# Substitutions in an antibody Fv against an Arm DNA-binding domain

Target, an Arm DNA-binding domain-containing protein from Pseudomonadota: MALTDIQVKNAKADSKPRKLSDEKGLYLYISVAGGKSWRFDYDFFGKRKTLTIGAYPTVGLADARRLRDEAKKKLAEGLDPSLAKKREHLAAKAAAGNTFGVIADEFIEKLETG

Starting Fv: VH: QVQLQQSDAELVKPGASVKISCKASGYTFTDYPLHWVKQKPEQGLEWIGYIYFGDGDTKYNEKFKGKATLTADKSSSTAYMQLNSLTSEDSAVYFCKMTAQEYWGQGTTLTVSS VL: DIVMTQSQKFMSTSLGNRVSVTCKASQNVNFYVAWFQQKPGQSPKTLIYSTDERASGVPDRFTGSGSGTDFTLTINNVQSEDLAEYFCQQNFQMPLTFGGGTKLEIK

Here is the predicted structure of the unmutated complex.
């Protein structure tokens, strides 16, 4: 069942975390603290993975769906959306003039934890 | 501009009560919980509870039930925390925090002294 | 209550270095962990929520990682303004609980 903007806006915290499903693997997670965060669950070569999309309200429902669809396109191309996001971040840091050693260490660390 | 403005420091006697305020300004955040947090040196941070501005719905840390009472005035965008039967253990800095925009108030120092 | 443990109470580093602050939950909290920065004499500031999501205005040299019980805040290219105490918090189960803090000193 697809979410509406009103459902997202009005969703409240509870004593346990809440997971409100949209469509095509997109979810709104609500922490016990009341924070609302978009995530996309997917399978990649037999491994269950999650892409962090962003916090509501900074990322609205429409933007979350667009970002989910971009991730699904990468999956159709055989790419891991989570890894592609990490590579884009590292490329942006290189363009900003960070040292190669610092960037390489961050990349290796994230691969070892992913 | 500060978005959460707390009331001034308080010096009170044991056994008294105090009411600390937290005024939200700028945007209306009636759909988000406002949290209260206690900080004592050497004891770190303790979560007291939260209140929703919209309907006054509350959740408390069991440790603070009976000690703290959370209320809100929707028309003034102000949340209140009343602390009862004060002892020296209640001397601390108290913060309000709004989850949706990750803003913290500046803190209100409470000193309980004879 | 879920106990959040920051085993390093004090850490010291130099400008430009990378430092990692660790936090261990007494039980699985999935990804429901936030990180806060508190500079001397100031209120806390949210850095990270949901394990790895940066709050608005937080530099990208702050990164979060982990899952389940083991969580890390990594500060790359440490700056002088990073002198602060860092706290983790779980928001998976009530009551919300904080780690004991890690004070970062910069030589």
């Amino acid at each position: 069942m697809a979410l509406t903007d009103i459902q997202v806006k009005n969703a409240k915290a509870d004593s346990k975390p809440r997971k409100l499903s949209d469509e095509k693997g997109l979810y709104l997670y609500i922490s016990v603290a009341g924070g609302k965060s978009w995530r996309f669950d997917y399978d990649f070569f037999g491994k269950r993975k999650t892409l962090t999309i962003g916090a509501y309200p900074t990322v609205g429902l429409a933007d979350a769906r667009r970002l989910r669809d971009e991730a699904k396109k990468k999956l159709a191309e055989g790419l891991d959306p989570s890894l592609a996001k990490k590579r884009e971040h590292l490329a942006a840091k290189a363009a900003a003039g960070n040292t190669f050693g610092v960037i390489a260490d961050e990349f290796i660390e994230k691969l070892e934890t992913g | 501009q500060v978005q959460l403005q707390q009331s001034d420091a308080e010096l009170v006697k044991p056994g008294a009560s105090v009411k600390i305020s937290c005024k939200a300004s700028g945007y209306t955040f009636t759909d988000y919980p406002l949290h209260w947090v206690k900080q004592k040196p050497e004891q770190g941070l303790e979560w007291i509870g939260y209140i929703y501005f919209g309907d006054g719905d509350t959740k408390y840390n069991e440790k603070f039930k009976g000690k703290a009472t959370l209320t809100a005035d929707k028309s003034s965008s102000t949340a209140y925390m009343q602390l009862n039967s004060l002892t020296s253990e209640d001397s601390a800095v108290y913060f309000c925090k709004m989850t949706a925009q990750e803003y913290w108030g500046q803190g209100t120092t409470l000193t309980v002294s004879s | 209550d879920i106990v959040m443990t920051q085993s390093q109470k004090f850490m010291s580093t130099s400008l430009g270095n990378r430092v990692s602050v660790t936090c261990k939950a007494s039980q699985n909290v999935n990804f429901y962990v936030a990180w806060f920065q508190q500079k001397p004499g100031q209120s806390p500031k949210t850095l990270i929520y949901s394990t790895d999501e940066r709050a608005s205005g937080v530099p990208d040299r702050f990164t979060g990682s982990g899952s389940g019980t083991d969580f890390t805040l990594t500060i790359n290219n440490v700056q002088s303004e990073d002198l602060a105490e860092y706290f983790c918090q779980q928001n998976f189960q009530m009551p919300l609980t904080f780690g004991g803090g890690t004070k970062l000193e910069i030589k």

All structures and binding effects described here were computed, not measured. Numbering is sequential along each chain, and binder residues are labelled heavy or light.

The site comprised a target sheet bearing Y29, S31, S37 and R39, the turn at V32 and A33, and a lysine-rich stretch from K9 to P17. Heavy-chain aspartates paired with target K9 and K12, the light chain covered the sheet, and both chains met at the turn. Each mutant was made from, and compared with, the best design so far, called the baseline.

## 1. Light F31S

Light F31S was expected to lower affinity sharply. In CDR-L1, the phenylalanine had rested against target Y29 and R39, whereas serine only grazed R39. Light S50 and D52 also lost their polar contacts with target R39, and light E53 its hydrogen bond to target S37. The ring probably covered a surface that serine was too small to reach.

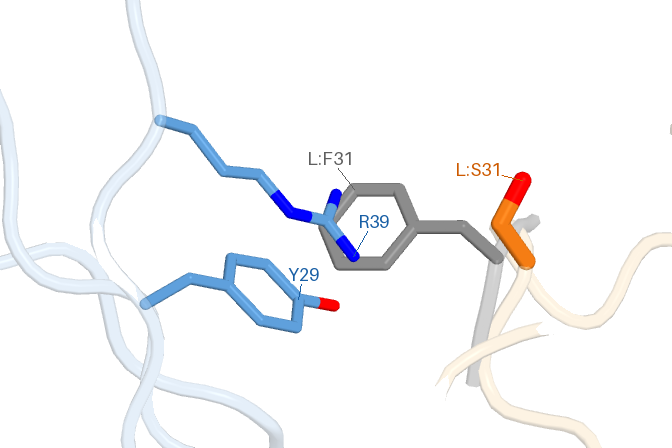
Light F31S beside target Y29 and R39, with the old side chain gray, the new one orange and target residues blue. Only one of the repeated predictions is pictured each time, with dashes for its possible hydrogen bonds; the description keeps to bonds found in a majority of the models.

## 2. Light N91F

The light N91F mutant was modelled as a far worse binder than the baseline. This CDR-L3 asparagine had contacted target S31 and A33 and shared a backbone hydrogen bond with V32. Phenylalanine kept only the S31 contact, and the pose shifted. Despite new contacts elsewhere, light F31 and Y32 lost packing, suggesting that the ring did not fit beside the turn.

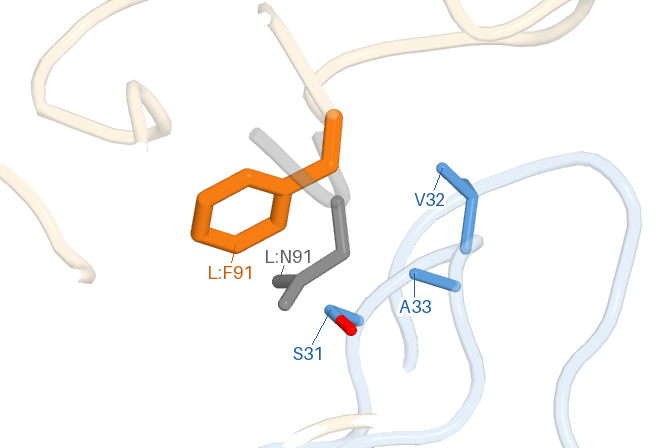
Light N91F with target S31, V32 and A33.

## 3. Heavy Y52D

According to the prediction, heavy Y52D bound far worse than the baseline. The CDR-H2 tyrosine had lain along target K12 and hydrogen-bonded to the A13 backbone. The mutant could not be placed reliably, so its contacts were unknown. A negative charge near the lysine was apparently no replacement for the ring and hydroxyl.

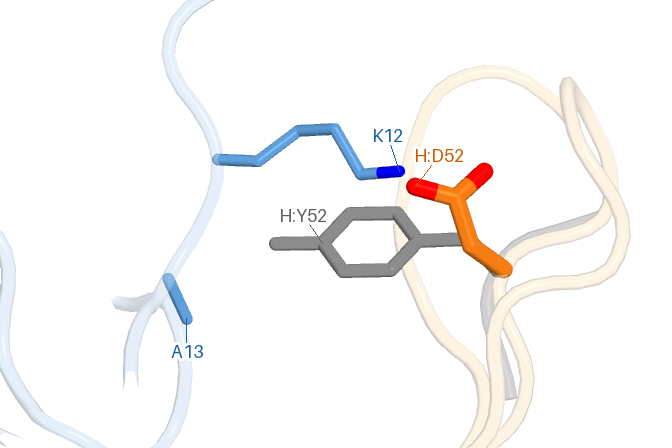
Heavy Y52D superimposed on the earlier design's pose, with target K12 and A13.

## 4. Light Y32V

Light Y32V was expected to leave affinity roughly intact and was not kept. The CDR-L1 tyrosine had packed against target P17 and S31, while valine only brushed Y29 and S31. The polar contacts with target R39 and S37 lost with light F31S disappeared here too, so their loss alone seemed not to explain that earlier decline.

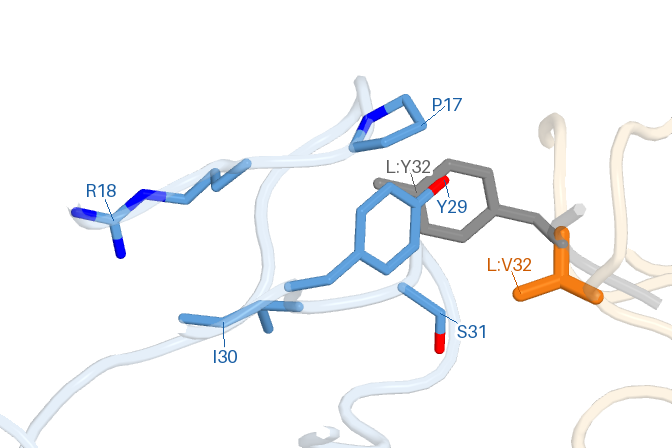
Light Y32V with target P17, R18, Y29, I30 and S31.

## 5. Light F92Y

The light F92Y mutant was a better predicted binder and became the baseline. Either ring at this CDR-L3 position lay against target P17, and the mutant lost the contact between heavy P33 and target G34. The added hydroxyl had no evident partner, so the contacts did not explain the gain.

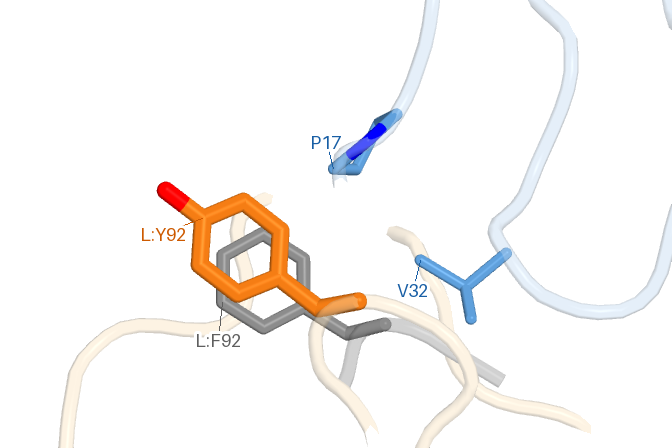
Light F92Y with target P17 and V32.

## 6. Light N91E

In the prediction, light N91E bound better than the baseline, and it was carried forward alongside light F92Y. Glutamate preserved the backbone hydrogen bond with target V32 and the packing against A33, but not against S31. Heavy P33 regained target G34, while light E53 lost its salt bridge to target R39 and its contact with G54. A flexible polar side chain may have suited the turn better than phenylalanine, although no new salt bridge explained its advantage over asparagine.

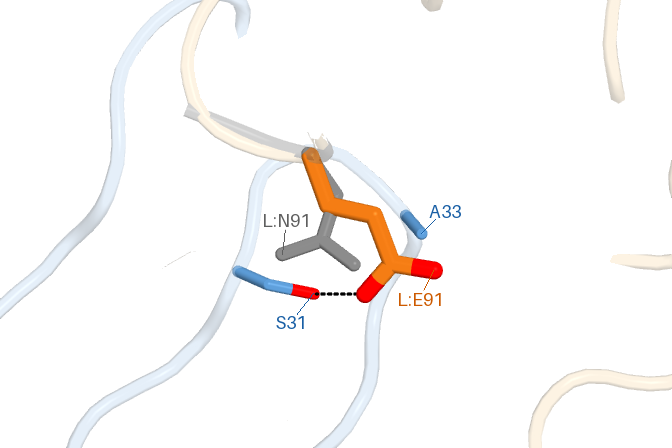
Light N91E with target S31 and A33.

## 7. Heavy T99V

Heavy T99V was expected to have little effect on affinity, and the baseline stood. The CDR-H3 threonine had touched target A33 and G34 and hydrogen-bonded to the A33 backbone. Valine, similar in shape but without a hydroxyl, retained only the A33 packing. The hydrogen bond therefore appeared dispensable.

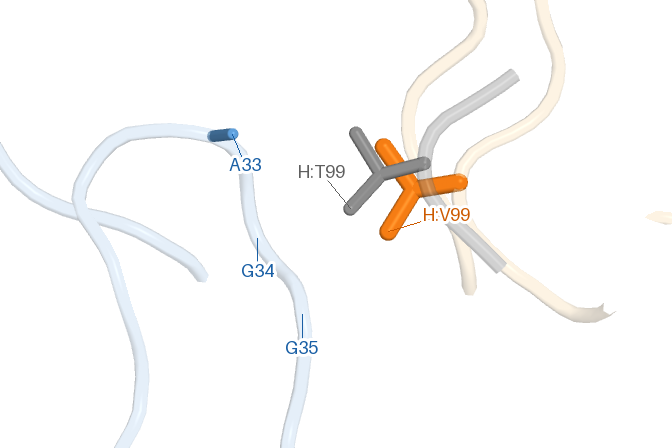
Heavy T99V with target A33, G34 and G35.

## 8. Heavy P33Y

The heavy P33Y mutant was computed to be about as good a binder as the baseline and was not adopted. In CDR-H1, tyrosine kept proline's contact with target G34 and added packing and a hydrogen bond at target A13. Light D60 gained a salt bridge to target K93. However, heavy Y52 lost its own bond to the A13 backbone, so one tyrosine may simply have taken over from the other.

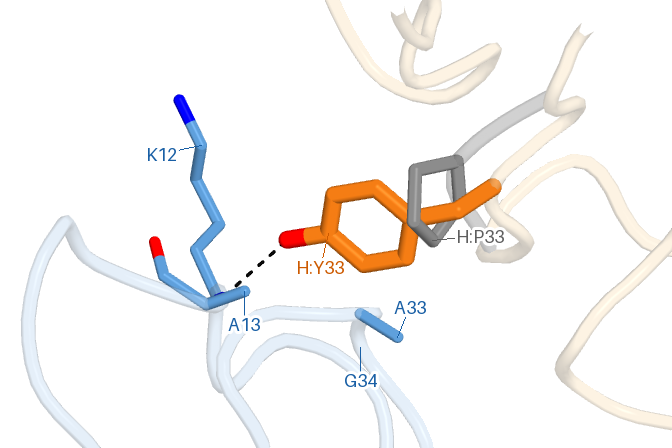
Heavy P33Y with target K12, A13, A33 and G34.

## 9. Light F31Q

According to the prediction, light F31Q bound far worse than the baseline. Glutamine hydrogen-bonded to target R39 but gave up the ring's packing against Y29 and R39. Although light Y32 now reached target Y29, light S50 and D52 lost their bonds to target R39, and light D60 left target H89. As with serine, a polar side chain seemed unable to replace the aromatic face.

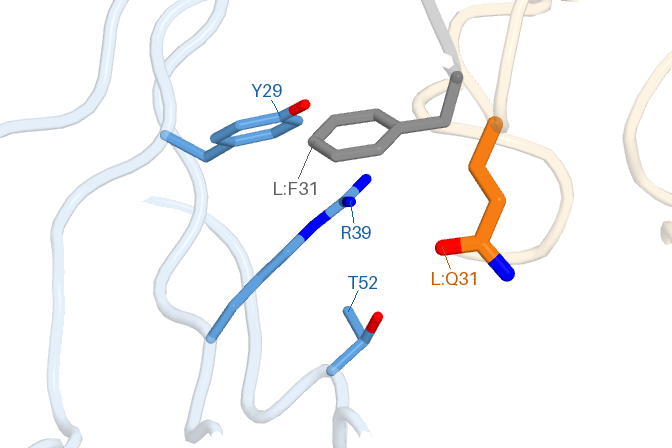
Light F31Q with target Y29, R39 and T52.

## 10. Light Y32V

Light Y32V, now on a baseline containing light E91 and Y92, was expected to lower affinity. Valine packed against target Y29 instead of P17 and S31, and light S50 and D52 again lost their bonds to target R39. Because the same substitution had been neutral earlier, the tyrosine's value probably depended on the nearby CDR-L3 residues.

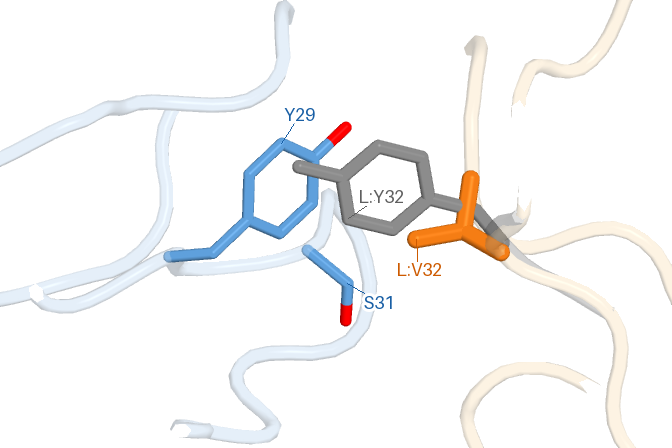
Light Y32V with target Y29 and S31, the earlier binder superimposed on the new pose.

## 11. Heavy Y52I

The heavy Y52I mutant was a far worse predicted binder than the baseline. Isoleucine still lay against target K12 but could not hydrogen-bond to the A13 backbone. Heavy D31 also lost its salt bridge to target K9, and light D60 its contact with target H89. Together with the aspartate result, this suggested that neither charge nor hydrophobicity alone could replace tyrosine's reach and hydroxyl.

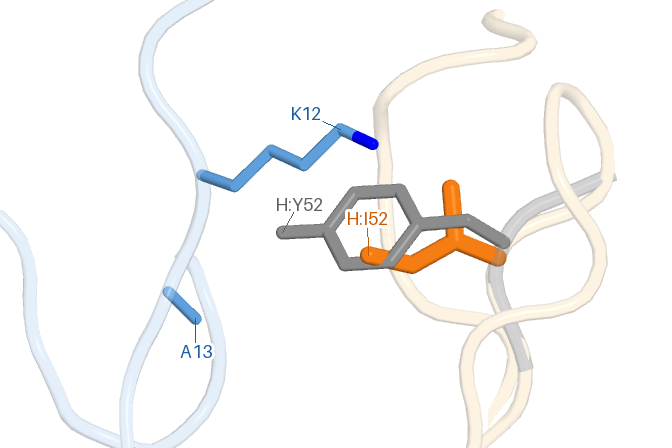
Heavy Y52I with target K12 and A13.

## 12. Heavy D57E

In the model, heavy D57E bound much like the baseline, which was retained. The longer CDR-H2 side chain kept the salt bridge to target K12 but no longer packed against it. Length seemed to matter little while the charge was preserved.

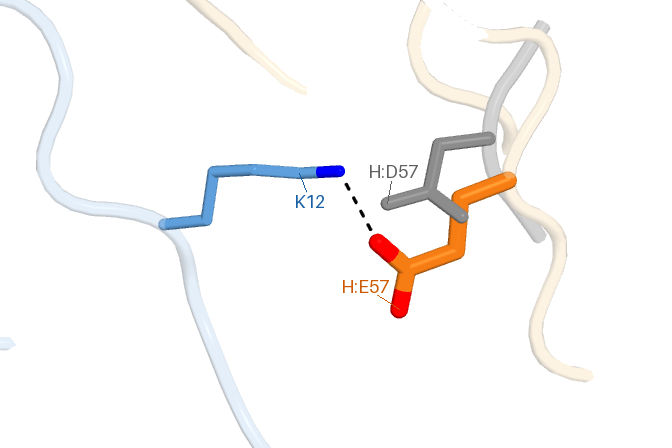
Heavy D57E with target K12.

## 13. Heavy Q101L

Heavy Q101L was expected to leave affinity essentially unchanged and was not kept. The CDR-H3 glutamine had only skimmed target P57, and leucine made no consistent contact. This peripheral position apparently contributed little with either residue.

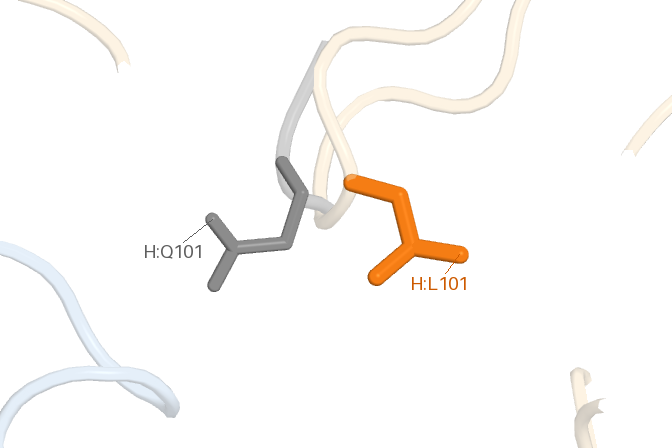
Heavy Q101L, the earlier binder superimposed on the new pose, with no target residue near enough to draw.

## 14. Light N30D

The light N30D mutant was modelled as a binder on a par with the baseline and was not carried forward. Neither residue at this CDR-L1 position engaged the target consistently, so the added charge presumably had no close partner.

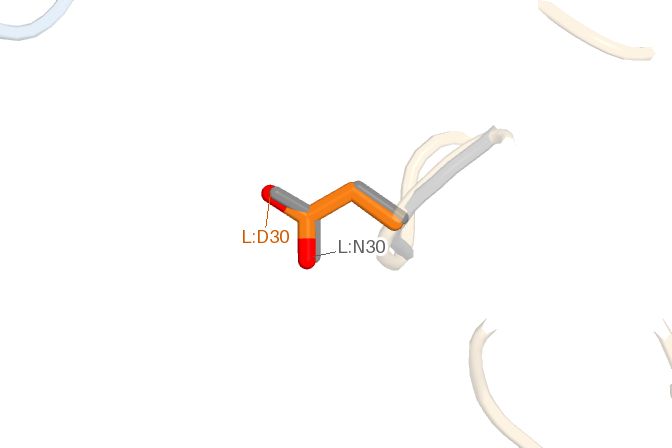
Light N30D, with no target residue near enough to draw.

## 15. Light Y92F

According to the prediction, the reversion light Y92F bound about as well as the baseline, so tyrosine stayed. Both rings again rested on target P17. The hydroxyl's earlier advantage was not evident with light E91 present, a difference the contacts did not explain.

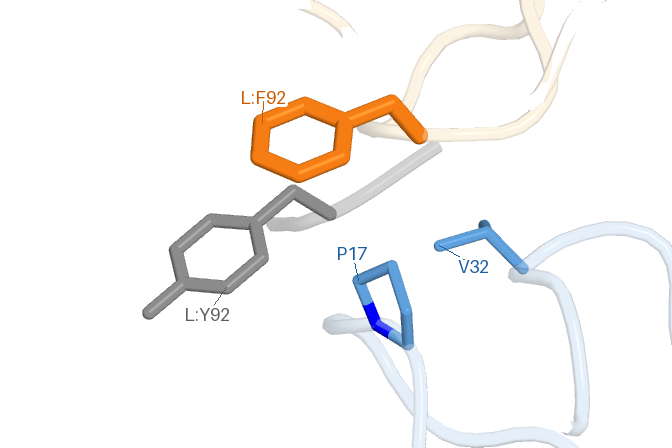
Light Y92F with target P17 and V32.

## The final design and the target's preferences

The best design carried light N91E and light F92Y. It was predicted to bind far better than the starting Fv, with a confidently modelled interface. Its contacts included a hydrogen bond from light Q93 to target K16 and packing of light M94 against target S15, neither traceable to a single substitution.

Final Fv: VH: QVQLQQSDAELVKPGASVKISCKASGYTFTDYPLHWVKQKPEQGLEWIGYIYFGDGDTKYNEKFKGKATLTADKSSSTAYMQLNSLTSEDSAVYFCKMTAQEYWGQGTTLTVSS VL: DIVMTQSQKFMSTSLGNRVSVTCKASQNVNFYVAWFQQKPGQSPKTLIYSTDERASGVPDRFTGSGSGTDFTLTINNVQSEDLAEYFCQQEYQMPLTFGGGTKLEIK

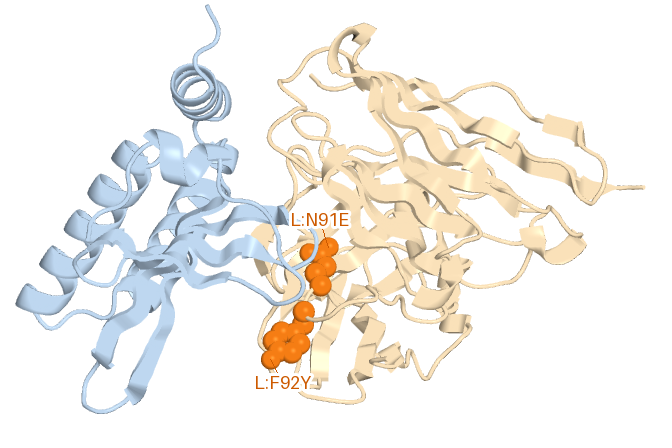
The final complex, with the target pale blue, the binder pale orange and the side chains changed by light N91E and F92Y as orange spheres.

The predictions favored aromatic side chains at the main packing positions. The clearest cases were phenylalanine at light 31, over target Y29 and R39, and tyrosine at heavy 52, against target K12 and A13. Near target P17, they favored tyrosine at light 32 once CDR-L3 had changed, while tyrosine at light 92 matched or bettered phenylalanine. At light 91, beside the target turn, they preferred glutamate, which preserved the backbone bond to target V32.

Either acidic residue served at heavy 57 opposite target K12, although removing that charge was not tested. Heavy 33, 99 and 101 and light 30 tolerated their substitutions without benefit. The predictions argued against serine or glutamine at light 31, aspartate or isoleucine at heavy 52, valine at light 32 in the final background, and a bulky ring at light 91.